Interviewer: The target is the type IV pilus biogenesis protein PilE from Snodgrassella: MMVYPYYRQHVLHARLQQAQAALLTNSQHLAKHYQKHISYKKSANSWPTLPISQNQHFCFRIQGNPRYTREEHYTLKAVALDTEAEPRILKLNQDGKVFLCQSSTSRCDEEEHFFSGHSQTDLNCRIFND

The starting antibody Fv is: VH: QVQLQHSGGGLEQPGGSLRISCAASGFTVSDYSMSWVRQAPGKGLQWVSTITGYKGRQHYADSVRGRFTVSRDTSKNMVYLQMNSLRVEDTALYYCVKNSNAFDFWGQGTLVTVSS VL: DIQMTQSPATLSVSPGETVTLSCRASQSINDWLAWYRHKAGQAPMILVSGATDRASGAPARFSGSGYGTEFTLTITSLQSEDFAVYYCLQLDEVPFTFGQGTKVEVK

Predicted starting complex, target first:
Amino acid sequence: MMVYPYYRQHVLHARLQQAQAALLTNSQHLAKHYQKHISYKKSANSWPTLPISQNQHFCFRIQGNPRYTREEHYTLKAVALDTEAEPRILKLNQDGKVFLCQSSTSRCDEEEHFFSGHSQTDLNCRIFND
Amino acid sequence: QVQLQHSGGGLEQPGGSLRISCAASGFTVSDYSMSWVRQAPGKGLQWVSTITGYKGRQHYADSVRGRFTVSRDTSKNMVYLQMNSLRVEDTALYYCVKNSNAFDFWGQGTLVTVSS
Amino acid sequence: DIQMTQSPATLSVSPGETVTLSCRASQSINDWLAWYRHKAGQAPMILVSGATDRASGAPARFSGSGYGTEFTLTITSLQSEDFAVYYCLQLDEVPFTFGQGTKVEVK
């Protein structure tokens, strides 16, 4: 069937759009948190609980250990539950910018409530338009 | 090394104006919230104002709102507190504070005295 | 505004003693609580943030506990530099407010 590749691409794109919507919801929550506390952190060692931590295809966490992260910066990430089916990840930062990266070493089964790694964890990132 | 160097304190009369300054080194002031905290003679610590790093938004204690202005100059890595319409009760040691998780690094303070 | 109440106002103790200082918030502030030591002639020094997290550079003898409205700072084996005034600070909401302080003085 020649239709299957186009169906798969459409399904994967729809899943990325759903992940982006979840990131935007989480970013609005962080913005409200910041207005009250003048910090995106819950405490020196914790991020706030996100309203959306997972959907059917992605998990959502903030990048980085909050102990070593500046209080006025964050990177929200969406990482697929099945990285073989979807190796791409989405990121959203405090400036509202959304990036699509072609690969990442971040995984949904990491022990911490944040993605551990550094800036070179995510590869071949570009602005996710619109 | 994080350092905060104060300048600009002194003696003023009620109704006068004064600007105090804080020079930062070892970090960029626009990456953090910066606060002013004061201690009047024989009194405890009182938060005065905060300028946020990300968008430079200003917050003030009720006792100083409308009279004091917190600002920064990112090119010089400086934080300022412009104090207008000074009152005797504004007499205090004023601390510049770097906020990374809490008020976690404090300058040595500068003394502001308001008396007739 | 959130009022922070510290107790006791003054504590007279000997070097080497273990002491506990208390701080109460007028409403829940979750873990948005910090502790400071303020020695005369020096800038305040952060000891604890997030109610329980010892600050980098703070001596191991300091520990914080609490959540919500009731908080404590424990100092084990008091040293000579610990005779100072201690403040708690809430960072839950503006205006940020300090407790009135606890003076720890030599007996």

Where is the site?

Designer: It spans helical Tyr34, Lys36 and His37, and loops around Ile38 to Ala44, Tyr68 to His73, Gln94 and Asp95. Binder residues are marked VH or VL, numbered sequentially along each chain; unmarked residues are the target's. All structures and binding outcomes here are predictions, with no measurements behind them.

Interviewer: What does histidine in place of VL Phe96 do?

Designer: The start has no reliable pose, so this CDR-L3 residue has no assignable partners. Predicted binding is essentially unchanged, and the pose stays unsettled.

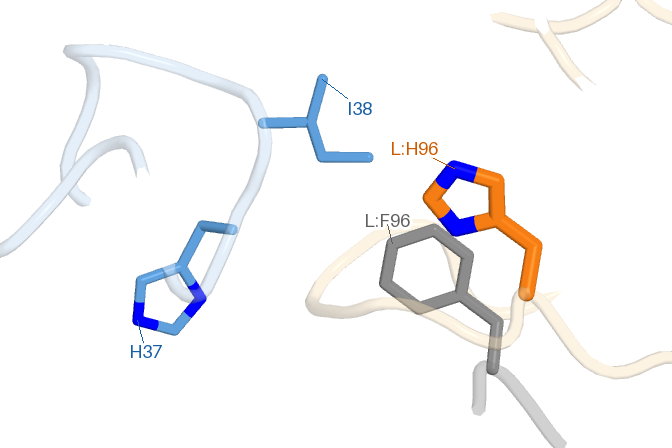
Histidine replacing VL Phe96 near His37 and Ile38, with old side chains gray, new ones orange and target residues blue. Only one of the repeated predictions is pictured each time, with dashes for its possible hydrogen bonds; the text follows the consensus of the predictions, so the two can differ.

Interviewer: And alanine in place of VH Gly53, in CDR-H2?

Designer: The glycine's partners are likewise unknown. Alanine comes out behind in the prediction, with no dependable pose to explain why.

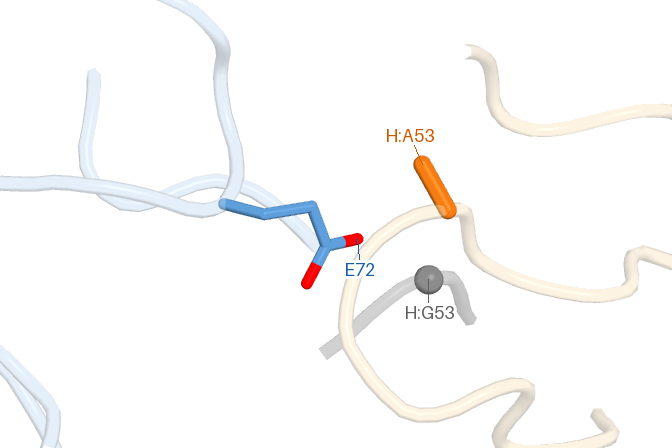
Alanine replacing VH Gly53 near Glu72.

Interviewer: Arginine in place of VH Asn101, in CDR-H3?

Designer: The asparagine has no defined contacts either. Arginine is predicted to stabilize the complex and enters the running best. A pose emerges, but it puts the arginine near the similarly charged Arg67, which doesn't explain the gain.

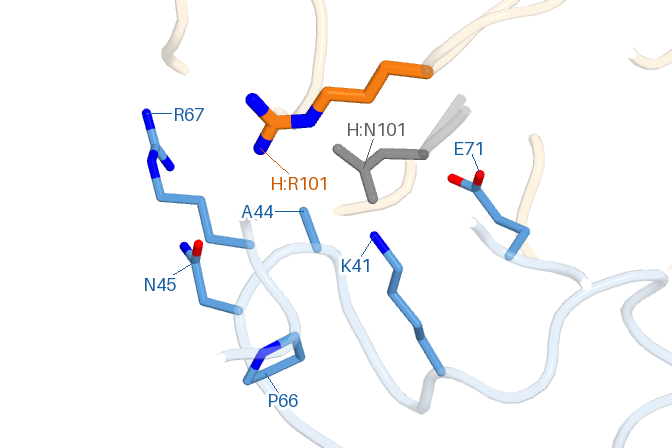
Arginine replacing VH Asn101 near Lys41, Arg67 and Glu71.

Interviewer: What about tyrosine in place of VH Ser33?

Designer: That CDR-H1 serine hydrogen-bonds to Glu72. Tyrosine comes out ahead in the prediction and is kept. It bonds to the Ile38 backbone and lies against Ile38, Glu71 and Glu72. Bridging two loops probably outweighs the contacts lost between VH Asp31 and Arg70, and VH Tyr54 and Gln94.

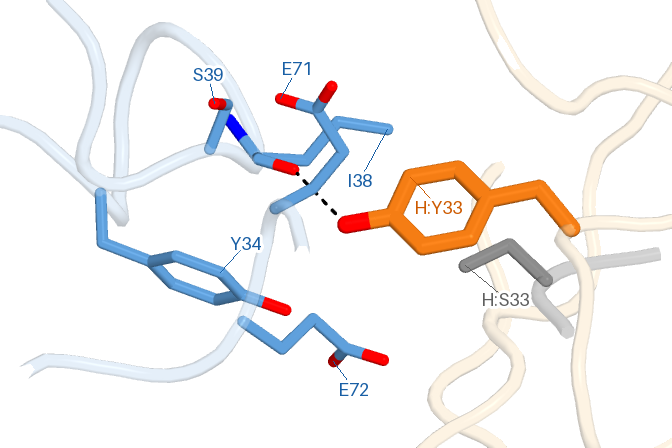
Tyrosine replacing VH Ser33 among Ile38, Glu71 and Glu72.

Interviewer: Next, alanine in place of VH Tyr33, proline for VH Gly53, lysine for VL Asp53 and glutamate for VL Asp92?

Designer: Besides the tyrosine's bridge, VH Gly53 and VL Asp92 bond through their backbones to Glu72 and His37, while VL Asp53 forms a salt bridge with Arg67. The set is expected to reduce affinity sharply, leaving no reliable pose. Losing the ring or reversing the charge could each contribute.

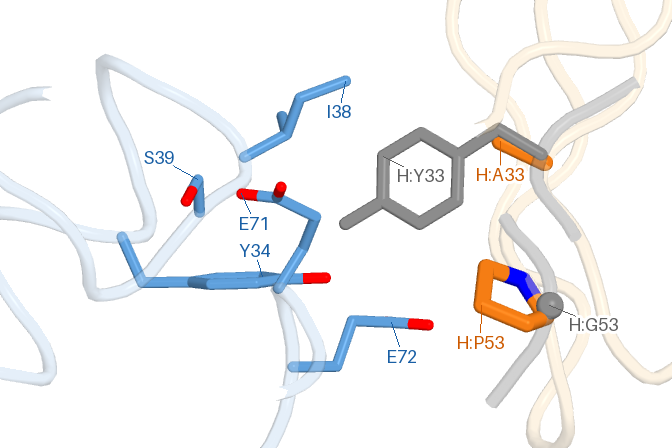
VH Ala33 and Pro53 overlaid on the earlier pose, near Ile38 and Glu72.

Interviewer: Tyrosine in place of VL Asp92, alone?

Designer: This CDR-L3 aspartate offers its backbone to His37. Predicted binding holds level, so the running best stands. Tyrosine retains that bond and rests against His37, without evident benefit.

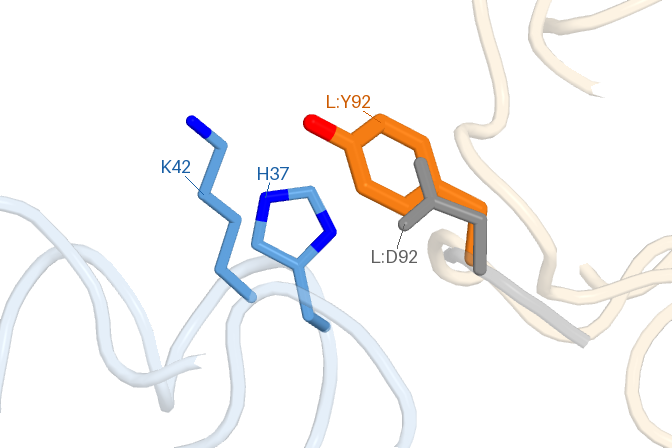
Tyrosine replacing VL Asp92 near His37 and Lys42.

Interviewer: How about phenylalanine in place of VH Tyr33, with tyrosine for VL Trp32, glutamate for VL Asp92 and aspartate for VL Glu93?

Designer: VH Tyr33 and VL Asp92 hold Ile38 and His37. VL Trp32 covers Lys41 through Ala44 and bonds to the Lys42 backbone; VL Glu93 pairs with Lys36. The variant is a far poorer predicted binder, without a settled pose. Conservative swaps can still remove a hydroxyl or alter reach, though this round singles out none.

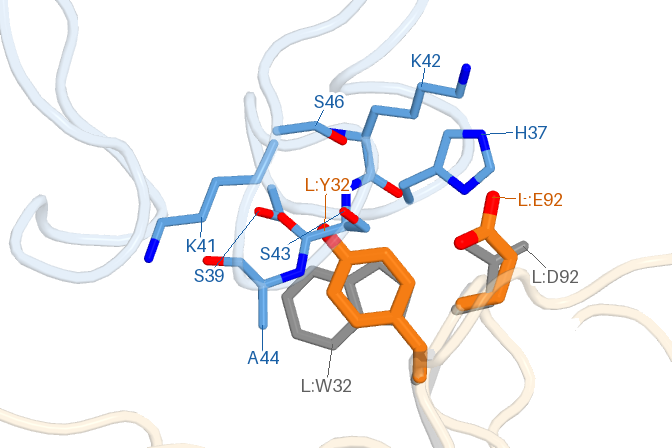
VL Tyr32 and Glu92 overlaid on the earlier pose, near His37 and Lys41 to Ala44.

Interviewer: Leucine in place of VH Gly53, aspartate for VL Asn30, and glutamates for VL Asp31 and Asp53?

Designer: The glycine bonds to Glu72, and VL Asp53 pairs with Arg67. In CDR-L1, Asn30 and Asp31 bond to the backbones of Lys42 and Ala44, with Asp31 also touching Ser43. The combination falls far behind in the prediction, and the pose becomes uncertain. Those backbone bonds may need precise geometry.

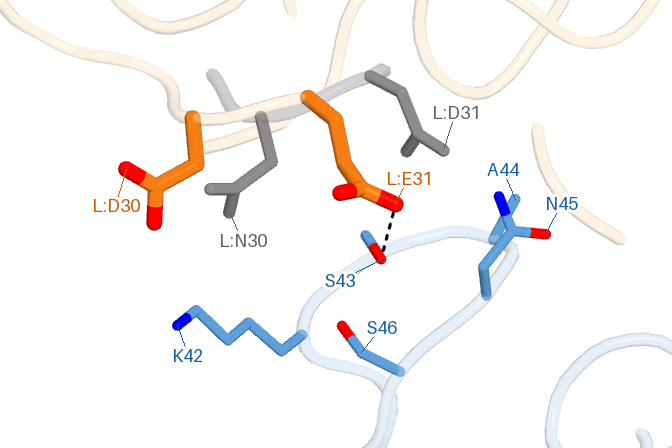
VL Glu31 and Asp30 beside Lys42, Ser43 and Ala44.

Interviewer: And just valine in place of VL Asp31?

Designer: The aspartate meets Ser43 and Ala44. Valine is predicted to destabilize the complex greatly, and no dependable pose remains. Its side chain cannot hydrogen-bond, which probably matters against exposed backbone.

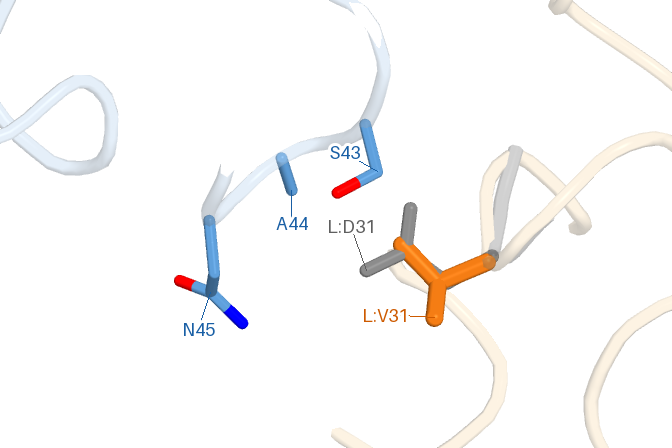
VL Val31 overlaid on the earlier pose, near Ser43 and Ala44.

Interviewer: Just tyrosine in place of VL Trp32?

Designer: Tryptophan spans Lys41 to Ala44. Tyrosine is expected to reduce affinity steeply, again without a reliable pose. The smaller ring probably cannot match the indole's coverage and hydrogen bonding. This replacement could by itself account for round seven.

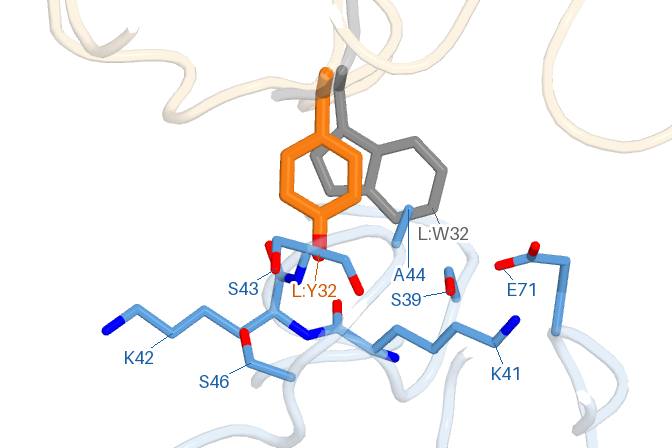
VL Tyr32 overlaid on the earlier pose, along Lys41 to Ala44.

Interviewer: Take arginine in place of VH Lys55, glycine for VH Ser100, serine for VL Asn30 and isoleucine for VL Asp53.

Designer: The lysine pairs with Asp95 and the serine grazes Glu71; the VL residues hold Lys42 and Arg67. This is a poorer predicted binder. Arginine keeps Asp95 and adds Tyr40, Glu72 and Gln94, but glycine and isoleucine make no lasting contact. VL Ser30 only brushes the target, while VL Asp31 and Trp32 lose some packing. Those losses may outweigh the gains.

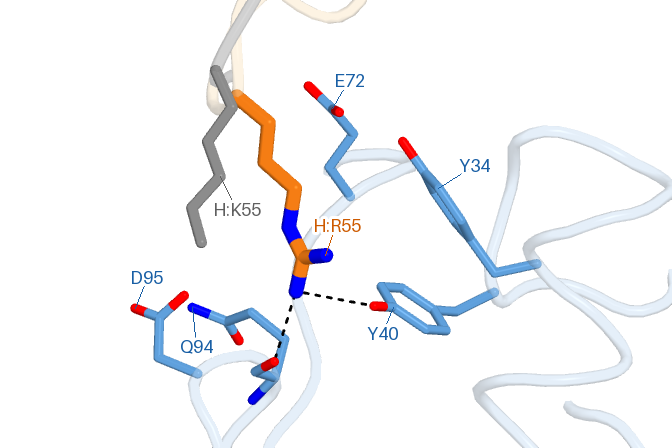
Arginine replacing VH Lys55 among Tyr40, Glu72, Gln94 and Asp95.

Interviewer: Asparagine in place of both VH Tyr33 and VL Asp31, glutamine for VH Gly53 and lysine for VH Arg57?

Designer: Tyr33 of VH bridges its loops, VL Asp31 holds Ala44, the glycine bonds to Glu72, and the arginine leans on Tyr34. The prediction puts this variant far behind, with no trustworthy pose. Undoing the tyrosine's bridge is one plausible cause.

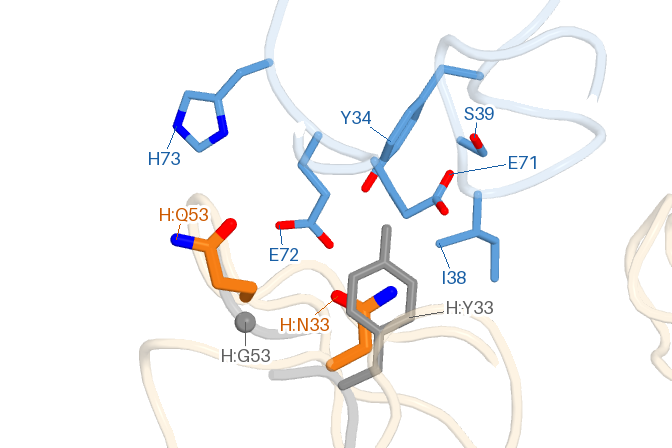
VH Asn33 and Gln53 near Ile38, Glu72 and His73.

Interviewer: Histidine in place of VH Asp31, serine for VH Gly53, phenylalanine for VH Tyr54 and leucine for VL Asp31?

Designer: VH Asp31 skims Arg70. The glycine and tyrosine bond to Glu72, the tyrosine also touching His73 and bonding to Asp95; VL Asp31 holds Ala44. Together they are predicted to destabilize the complex severely, and the pose is lost. Leucine may repeat valine's problem, and phenylalanine lacks a hydroxyl for Asp95.

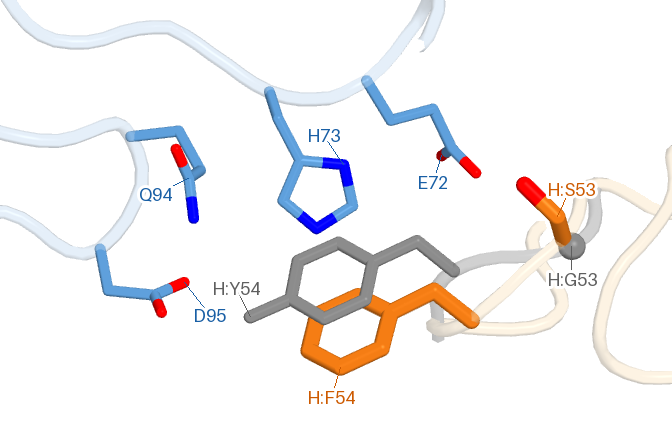
VH Phe54 and Ser53 overlaid on the earlier pose, near Glu72, His73 and Asp95.

Interviewer: Phenylalanine in place of both VH Tyr32 and VH Arg101, serine for VL Asn30 and tyrosine for VL Asp92?

Designer: Neither VH residue has a lasting contact in the running best; the VL pair bond to Lys42 and His37. The set is expected to enhance affinity greatly, and all four carry forward. VH Phe101 nestles among Lys41, Ala44, Tyr68 and Thr69, while VH Phe32 stays unengaged. VL Ser30 makes only glancing contact, and VL Tyr92 bonds to and rests on His37. Elsewhere, VH Tyr33 and Ser100 gain Arg70, and VL Asp53 trades Arg67 for Tyr68. An uncharged ring plausibly suits the pocket beside Lys41, but no variant isolates it.

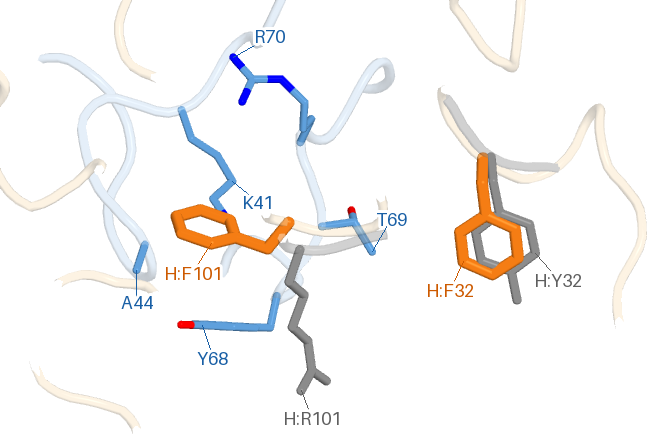
VH Phe101 and Phe32, with Lys41, Ala44, Tyr68 and Thr69.

Interviewer: Histidine in place of VH Gly53, glutamine for VL Asp53, phenylalanine for VL Tyr92 and leucine for VL Val94?

Designer: The originals touch Glu72, Tyr68, His37 and Ile38, respectively. The result is a much poorer predicted binder. Histidine adds Arg70, and phenylalanine and leucine keep their partners, leucine adding a backbone bond to Lys36. But glutamine lets go of Tyr68, and VH Tyr33 and Ser100 lose Arg70. Histidine may be displacing them.

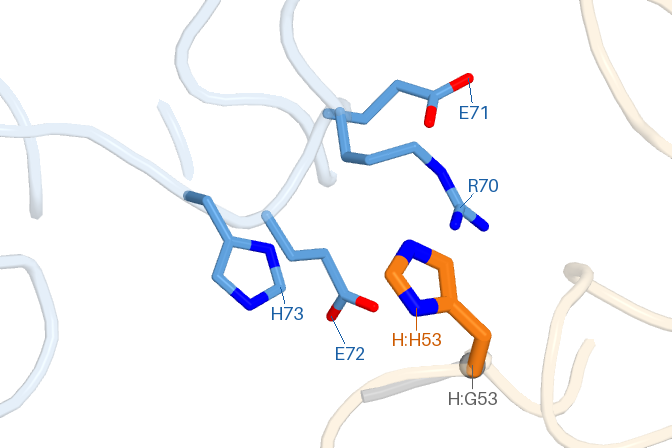
Histidine replacing VH Gly53 beside Arg70 and Glu72.

Interviewer: And histidine in place of VH Ser100?

Designer: The serine makes a backbone-to-backbone bond with Arg70. Histidine comes out far behind in the prediction. It bonds to and presses against Glu71, but the pose shifts: VH Tyr33 loses Tyr34 and Arg70, and VH Tyr54 loses its Asp95 bond. The ring is probably too bulky here.

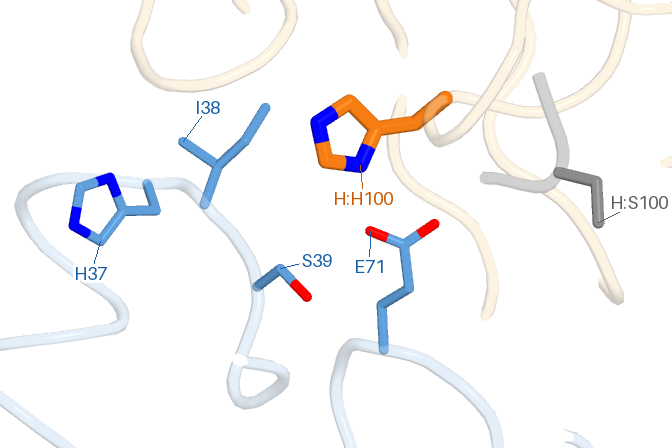
Histidine replacing VH Ser100 near Ile38 and Glu71, with the old binder overlaid on the new pose.

Interviewer: Which design is best overall?

Designer: Round fourteen's, with VH Phe32, Tyr33 and Phe101, and VL Ser30 and Tyr92. It is a far better predicted binder than the start, though its interface is modelled with only moderate confidence. Its sequence is: VH: QVQLQHSGGGLEQPGGSLRISCAASGFTVSDFYMSWVRQAPGKGLQWVSTITGYKGRQHYADSVRGRFTVSRDTSKNMVYLQMNSLRVEDTALYYCVKNSFAFDFWGQGTLVTVSS VL: DIQMTQSPATLSVSPGETVTLSCRASQSISDWLAWYRHKAGQAPMILVSGATDRASGAPARFSGSGYGTEFTLTITSLQSEDFAVYYCLQLYEVPFTFGQGTKVEVK

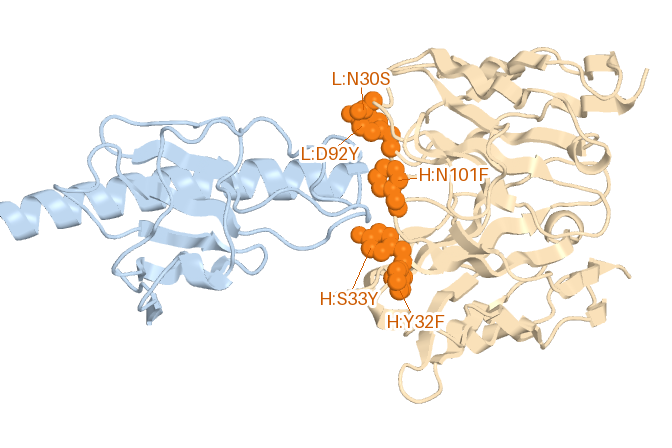
The final complex, with target pale blue, binder pale orange and side chains differing from the start as orange spheres.

Interviewer: What does this target want from a binder?

Designer: The predictions favor aromatic rings laid against its loops, supported by hydrogen bonds to its backbone. VH Tyr33 bridges Ile38, Arg70 and Glu72, VL Trp32 covers Ser39 and Lys41 to Ser43, and VL Asp31 holds Ala44. With less direct evidence, they favor VH Phe101 and VL Asp53 beside Tyr68, and VH Tyr54 and Lys55 facing Asp95. VH positions 53 and 100 appear to need small residues, glycine and serine. The predictions argue against bulk there, a greasy side chain at VL 31, a smaller ring at VL 32, and new contacts that cost established ones.